The target is the aspartate carbamoyltransferase regulatory chain: MKQLKVDAIKDGTVIDHIPAGKAMKVLNILKLKDSDVVMVGVNLASRKFAKKDLIKIENRELSGDEVDRIALIAPDANISIIRNFEVVKKSEVNIPEKLSAIIVCQNHKCITNTEPVTTCFYVEARNPIMVRCHYCEKSFGADEIKIAGIPVLAVN

The starting nanobody, numbered sequentially along its chain: QVQLVESGGGLVQAGGSLRLSCAASGRTISTNDVGWFRQAPGKEREFVAVVYWDGGSTDYAHSVKGRFTISRDNAKNTVYLQMNSLKPEDTAVYYCAVADSDAGPLLFEYWGQGTQVTVSS

Modelled complex:
């Protein structure tokens, strides 16, 4: 059965095995510039999975911070770095034990919401995910986690 | 885990034809995307053609469409590139590559050593 195809890229990054329907969330947390060329496959057929999403970003490699954010949305995703059409590095994402500047604390009284203090969370559990704020010590489950995903646009 | 051996390259006059073969060993590639790429001296590698895992759909670079045909023979675990109406600008080392990911991403992880094609004017 024929499906829509997402072309090979010469240089860049591919984020594969995104849960179907989550590609737009992943895009929203990435620090993409207006000039980035991005291809998105939504609800693609997969012989190993029923359906998946994927993202291809030309001429861009992801930072560790971006990979950590992806891990919260798509914990089974693969990140492939492409150079000269060749996969030169392939890695699975992992949720790190410590998450700095990635999660917004949902406690309105937390110092991170009233002062210019960088957030810091520790992973308490992974299945289901539970994180605890370093400063206010409150814990949050998967449905309560808010990722700091909107980049500050460069003014140049 | 998979080894790819290209063959069928050589010297040919412009307007001629060659058929390249990519024989796979170590595992079956019948359900993998398989592509042909080429690289001329001093130039960047470029995409040539692909046959997809999903039933043999194909795509081609604009520069070769209508002249080149990629095909698959699963019984021989081999992929072919039929190159017709060859031009001097087709001169390059041709590489076969296999995507090891499941459907869709065209992530070419395995590559052959290449076969030289030279087209004289």
């Amino acid at each position: 059965m024929k499906q829509l195809k997402v072309d090979a890229i010469k240089d860049g990054t591919v984020i594969d095995h995104i849960p179907a329907g989550k590609a737009m969330k992943v895009l929203n947390i990435l620090k993409l510039k207006d000039s980035d060329v991005v291809m998105v496959g939504v609800n693609l057929a997969s012989r190993k999975f029923a359906k998946k999403d994927l993202i291809k970003i030309e001429n861009r490699e992801l930072s560790g911070d971006e990979v950590d954010r992806i891990a919260l949305i798509a914990p089974d995703a693969n990140i492939s770095i492409i150079r000269n059409f060749e996969v030169v590095k392939k890695s699975e994402v992992n949720i790190p034990e410590k998450l700095s500047a990635i999660i917004v604390c949902q406690n309105h009284k937390c110092i991170t919401n009233t002062e210019p203090v960088t957030t810091c969370f520790y992973v308490e559990a992974r299945n289901p995910i539970m994180v605890r704020c370093h400063y206010c010590e409150k814990s949050f489950g998967a449905d309560e986690i808010k990722i700091a995903g909107i980049p500050v646009l460069a003014v140049n | 885990q998979v080894q790819l051996v290209e063959s069928g390259g050589g010297l040919v006059q412009a307007g001629g034809s060659l058929r390249l073969s990519c024989a796979a060993s170590g595992r079956t590639i019948s359900t993998n995307d398989v592509g042909w790429f080429r690289q001329a001296p001093g130039k960047e590698r470029e995409f040539v053609a692909v046959v997809y895992w999903d039933g043999g759909s194909t795509d081609y670079a604009h520069s070769v469409k209508g002249r080149f045909t990629i095909s698959r023979d699963n019984a021989k675990n081999t992929v072919y590139l039929q190159m017709n109406s060859l031009k001097p600008e087709d001169t390059a080392v041709y590489y076969c590559a296999v995507a090891d990911s499941d459907a869709g991403p065209l992530l070419f992880e395995y590559w052959g050593q290449g076969t030289q094609v030279t087209v004289s004017s």

All structures and effects described here come from comparing computed models of the complex, and none has been measured.

The first variant carries A103→V, G104→A, F108→G and E109→K, and is predicted to be strongly deleterious. It cannot be placed reliably, so its contacts are unknown. In the starting design, E109 forms a salt bridge with target K90, and a lysine there would plausibly turn attraction into repulsion, though any of the mutations could contribute.

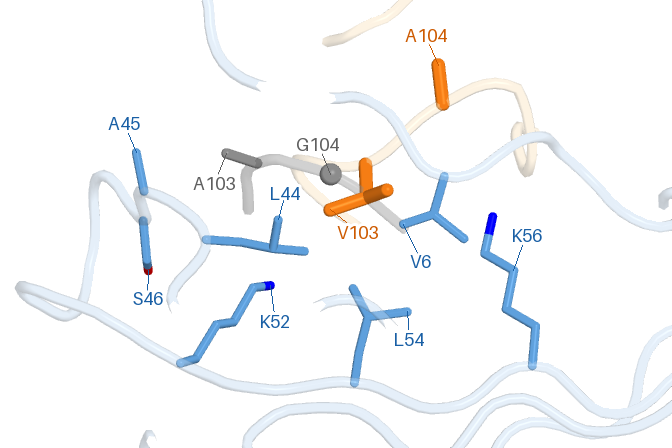
A103→V and G104→A laid onto the earlier pose near target K52, L54 and K56, with old side chains gray, new ones orange and target residues blue. Here and below, any dashes link polar atoms that lie close in one sampled model; some don't hold up in repeat predictions, and the text doesn't count them.

Pairing S57→N with L107→Y on the starting design is predicted to be deleterious. Binder position 57 has little contact either way. In CDR3, L107 lies against target V14, S80 and I82. The tyrosine trades S80 for V87 and hydrogen-bonds to target D16, but the binder loses the backbone bond from A103 to target K52. The larger ring may displace the neighboring loop.

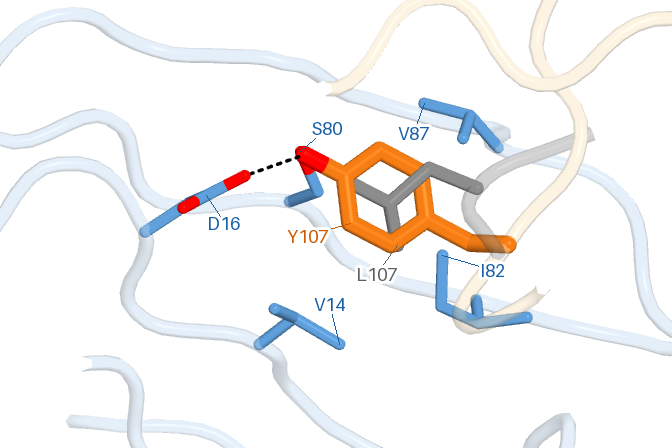
L107→Y with target V14, D16, S80, I82 and V87.

A deleterious effect is also predicted for Y52→W, W53→Y, L107→I and E109→T. The swapped CDR2 aromatics keep their partners, target K5 and R47. I107 exchanges target S80 and I82 for V87, while T109 gives up the salt bridge to target K90. Binder D102 also loses its hydrogen bond to target S46, so the cost may be spread along CDR3.

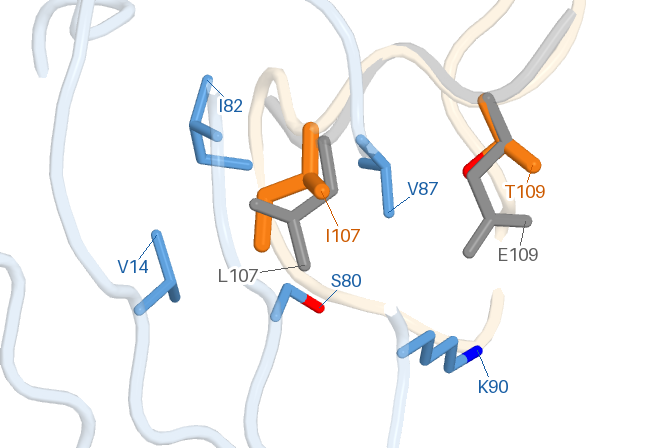
L107→I and E109→T with target V14, I82, V87 and K90.

The next variant combines A103→G, G104→E, P105→G and E109→D, and is predicted to be beneficial. Where G104 only grazed the target, E104 rests against target L44 and A45, bonding to the backbone of A45 through both its main chain and its side chain. G105 retains the backbone bond to target K56, D109 retains the salt bridge to target K90, and binder D102 now reaches target H17. The flanking glycines may give the loop freedom to seat the glutamate, although no mutation is tested alone. All four are carried forward in the best design so far.

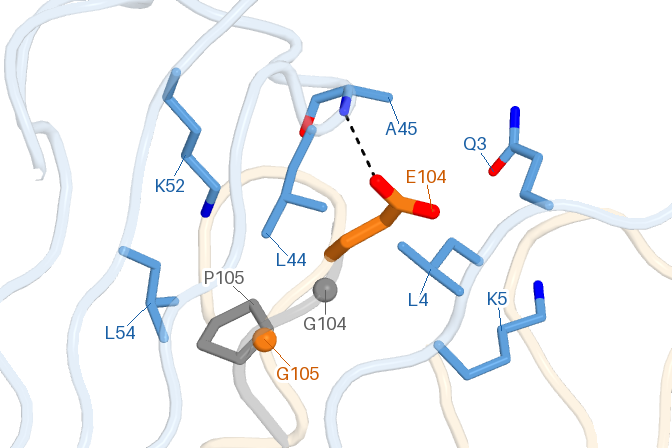
G104→E and P105→G with target K5, L44, A45 and K52.

With S57→R, E104→I, L106→P and D109→R, the predicted effect is strongly deleterious, and no dependable binding mode emerges. Two acidic groups disappear and two arginines arrive, which probably suits this lysine-rich surface poorly. Proline may also restrict the loop where L106 meets target D7 and A8.

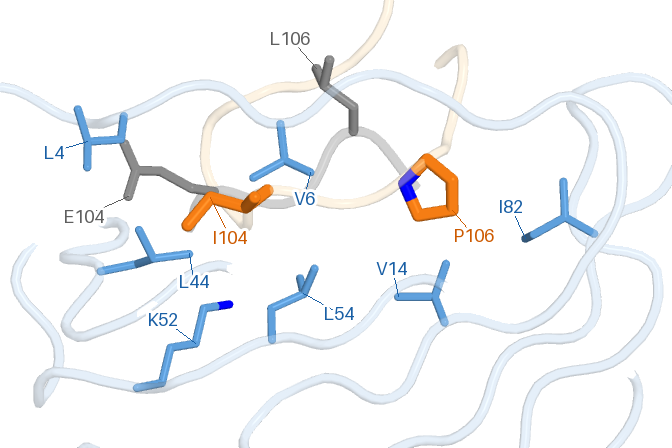
E104→I and L106→P with target L4, V6, V14 and L44.

E104→I together with D109→W is predicted to be deleterious. Isoleucine still touches target L44 but lacks the glutamate's hydrogen bonds to target A45 and K52. Tryptophan covers target V87 and K90 without pairing with the charge, and binder D54 loses its salt bridge to target K5. Hydrophobic contact seems a poor replacement for these polar interactions.

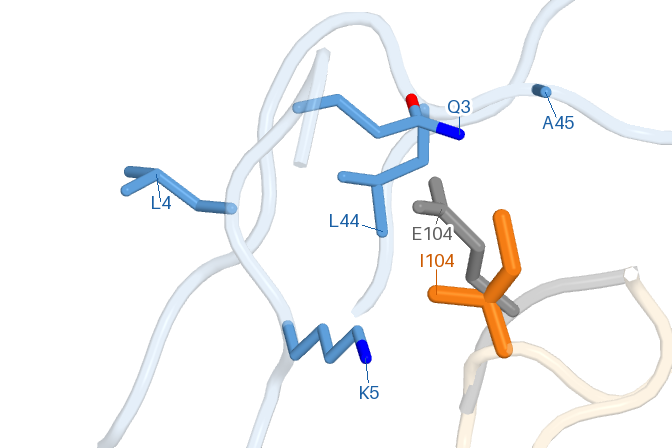
E104→I with target K5, L44 and A45.

The combination of T31→Q, D102→S, E104→Q and L106→Y is predicted to be strongly deleterious, leaving the nanobody's placement uncertain. In the best design so far, D102 hydrogen-bonds to target H17 and S46 and to the backbone of target R47 and K48. A short, neutral serine may not sustain this network, and Q104 removes another negative charge nearby.

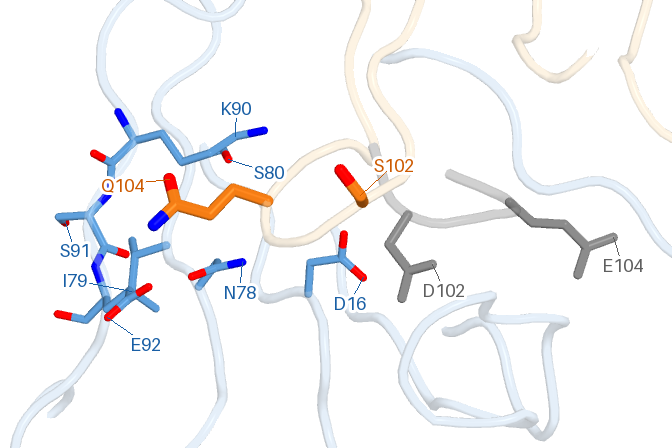
D102→S and E104→Q laid onto the earlier pose, with target D16, N78, S80 and K90.

For D102→S, E104→L, G105→Q and F108→Y, the prediction is again strongly deleterious, with no trustworthy pose. The same two acids are removed, making them the natural suspects. Glutamine could also constrain the backbone at position 105, which bonds to target K56.

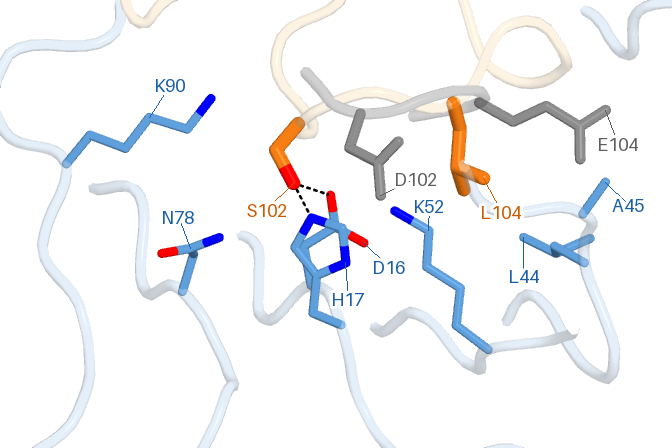
D102→S and E104→L with target H17, L44, A45 and K52.

L106→V and D109→S are jointly predicted to be strongly deleterious. Valine keeps contact with target A8 but not D7, and serine merely brushes target V87, leaving the salt bridge to K90 broken. The nanobody shifts, and D102 loses contact with target H17 and its hydrogen bond to S46. The missing charge may loosen the whole loop, though the branched valine could share responsibility.

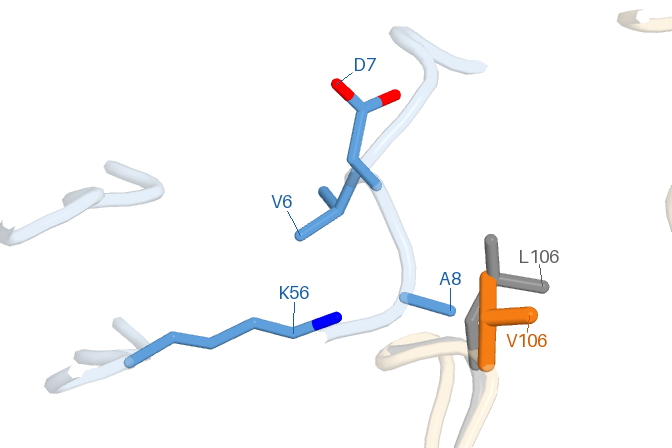
L106→V with target V6, D7, A8 and K56.

Introducing S57→K, S101→G, G105→D and L107→F has a strongly deleterious predicted effect. The pose is too uncertain for contacts to explain it. S101 and G105 had bonded through their backbones to target R47 and K56, so altered loop geometry is one possibility, and crowding by phenylalanine beside target V14 is another.

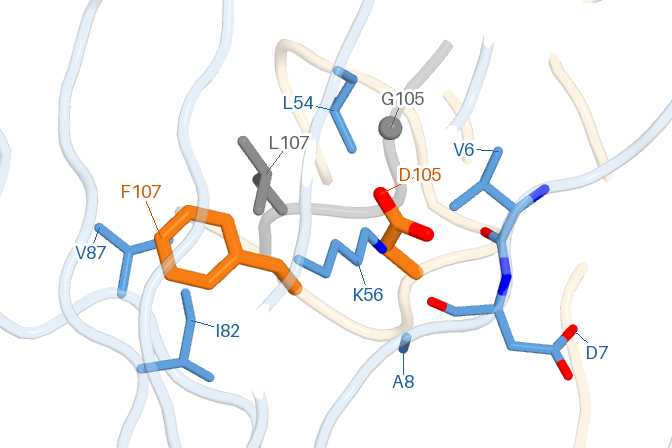
G105→D and L107→F laid onto the earlier pose, with target V6, L54, K56 and I82.

The variant with W53→Q, D102→T, F108→M and D109→Q is predicted to be strongly deleterious and finds no convincing placement. It removes the aromatic ring beside target A45 as well as the acids facing target H17 and K90. The polar replacements can form hydrogen bonds, but may miss the attraction that a carboxylate supplies.

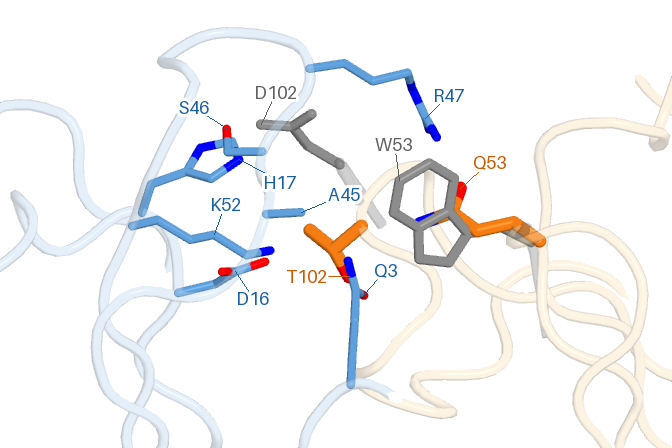
D102→T and W53→Q with target H17, A45, S46 and R47.

Next come D54→G, D102→G, G105→I and D109→E, predicted to be strongly deleterious. The glycines forfeit the salt bridge to target K5 and the network around target S46. In a shifted pose, E104 also loses its backbone pairing with target A45. I105 does nestle against target V6, V14 and K56, and E109 still pairs with target K90, but these contacts apparently cannot compensate.

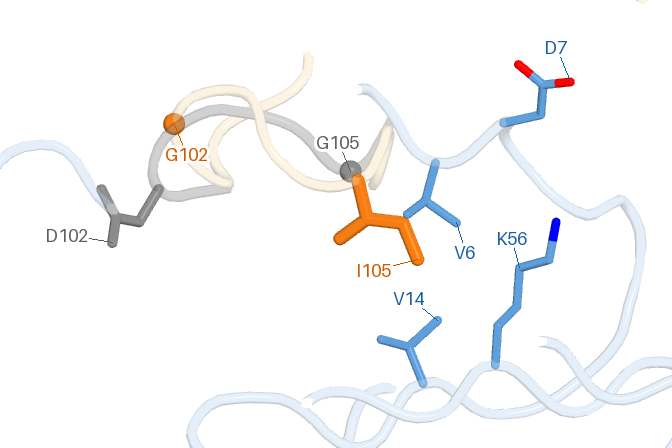
D102→G and G105→I, with the old binder laid onto the new pose, near target V6, V14 and K56.

G56→S with L106→A is predicted to be beneficial. Binder position 56 makes no lasting contact before or after. Alanine at 106 touches target V6 and A8, where leucine touched D7 and A8. Meanwhile L107 returns to target I82, framework F47 meets target F85, and E104 gains contact with target K5 while its side chain leaves A45. The smaller residue may let CDR3 settle more closely, although an indirect role for serine cannot be excluded. Both mutations join the best design so far.

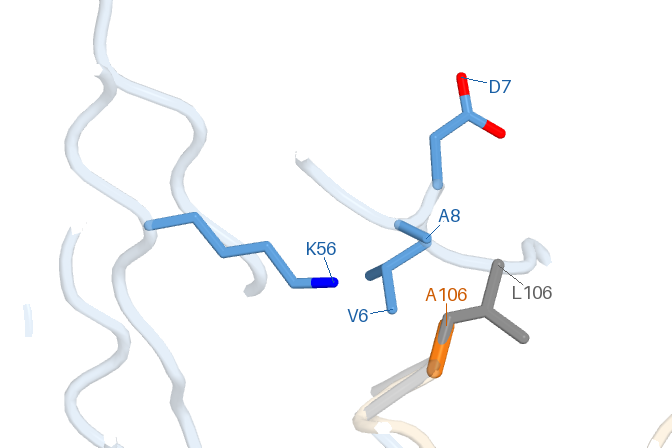
L106→A with target V6, D7, A8 and K56.

The pair Y52→N and D100→F is predicted to be strongly deleterious. Asparagine loses the tyrosine's contact with target K5. D100 had hardly touched target K90, whereas phenylalanine lies among target A8, I82, F85 and V87 in a different overall pose. The ring may compete for the hydrophobic patch used by binder L107 and F108.

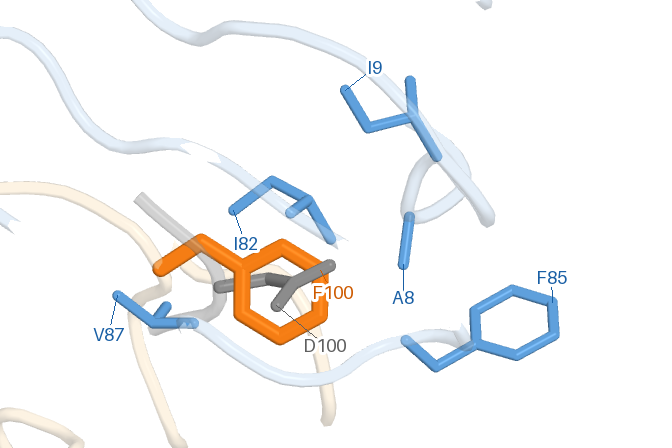
D100→F, with the old binder laid onto the new pose, near target A8, I82, F85 and V87.

T31→E, W53→Y, D100→T and S101→T together are predicted to be strongly deleterious. E31 preserves the backbone bond to target R47, but Y53 leaves target A45 and R47 for Q3. T100 has no stable partner, and T101 touches target K90 instead of bonding to R47. Binder D109 loses its salt bridge to target K90 and E104 its contact with target K5, suggesting a rearranged CDR3.

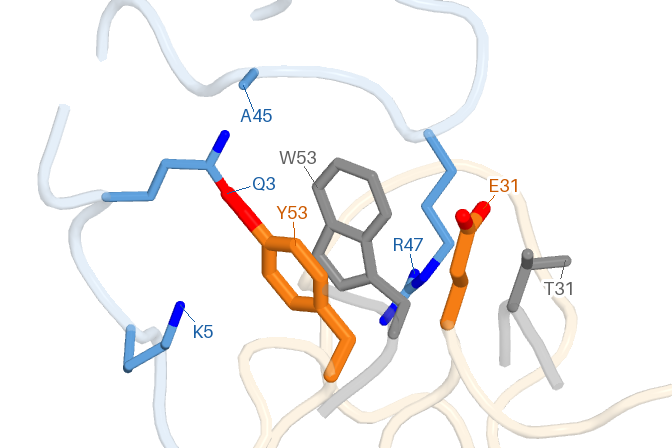
W53→Y and T31→E with target Q3, K5, A45 and R47.

The best design overall carries G56→S, A103→G, G104→E, P105→G, L106→A and E109→D. It is predicted to be a large improvement on the start, with moderate confidence in the modelled interface.

Its sequence is: QVQLVESGGGLVQAGGSLRLSCAASGRTISTNDVGWFRQAPGKEREFVAVVYWDGSSTDYAHSVKGRFTISRDNAKNTVYLQMNSLKPEDTAVYYCAVADSDGEGALFDYWGQGTQVTVSS

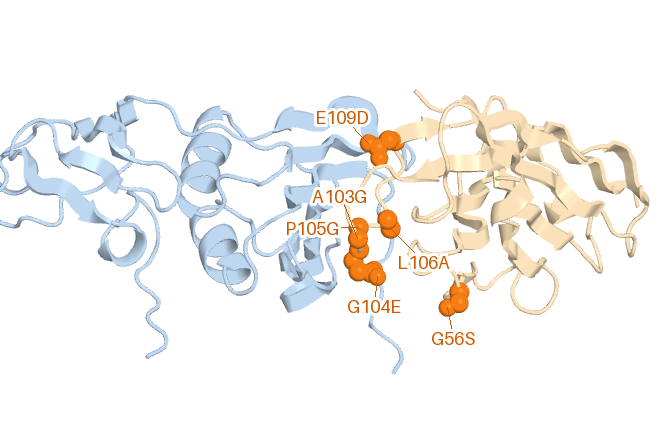
The final complex, with the target pale blue, the binder pale orange and side chains that differ from the start as orange spheres.

Against this target, the predictions favor a CDR3 with acids at specific sites: D102 beside target H17, S46 and R47, E104 paired with target K5, and aspartate or glutamate at 109 facing target K90. They favor small residues at 103, 105 and 106, and leucine at 107 against target V14 and I82. Backbone bonds from CDR3 to target A45, R47, K52, K56 and V87 run along the loop. Outside it, binder Y52 and D54 meet target K5, W53 covers target A45 and R47, E44 pairs with target K10, and framework F37, F47 and W111 surround target F85.

The predictions disfavor removing the CDR3 acids, adding positive charge, or placing aromatic rings at 100 or 107. Because mutations are always tested in groups, these preferences are inferences, but extra hydrophobic contact repeatedly fails to help when the polar contacts are lost.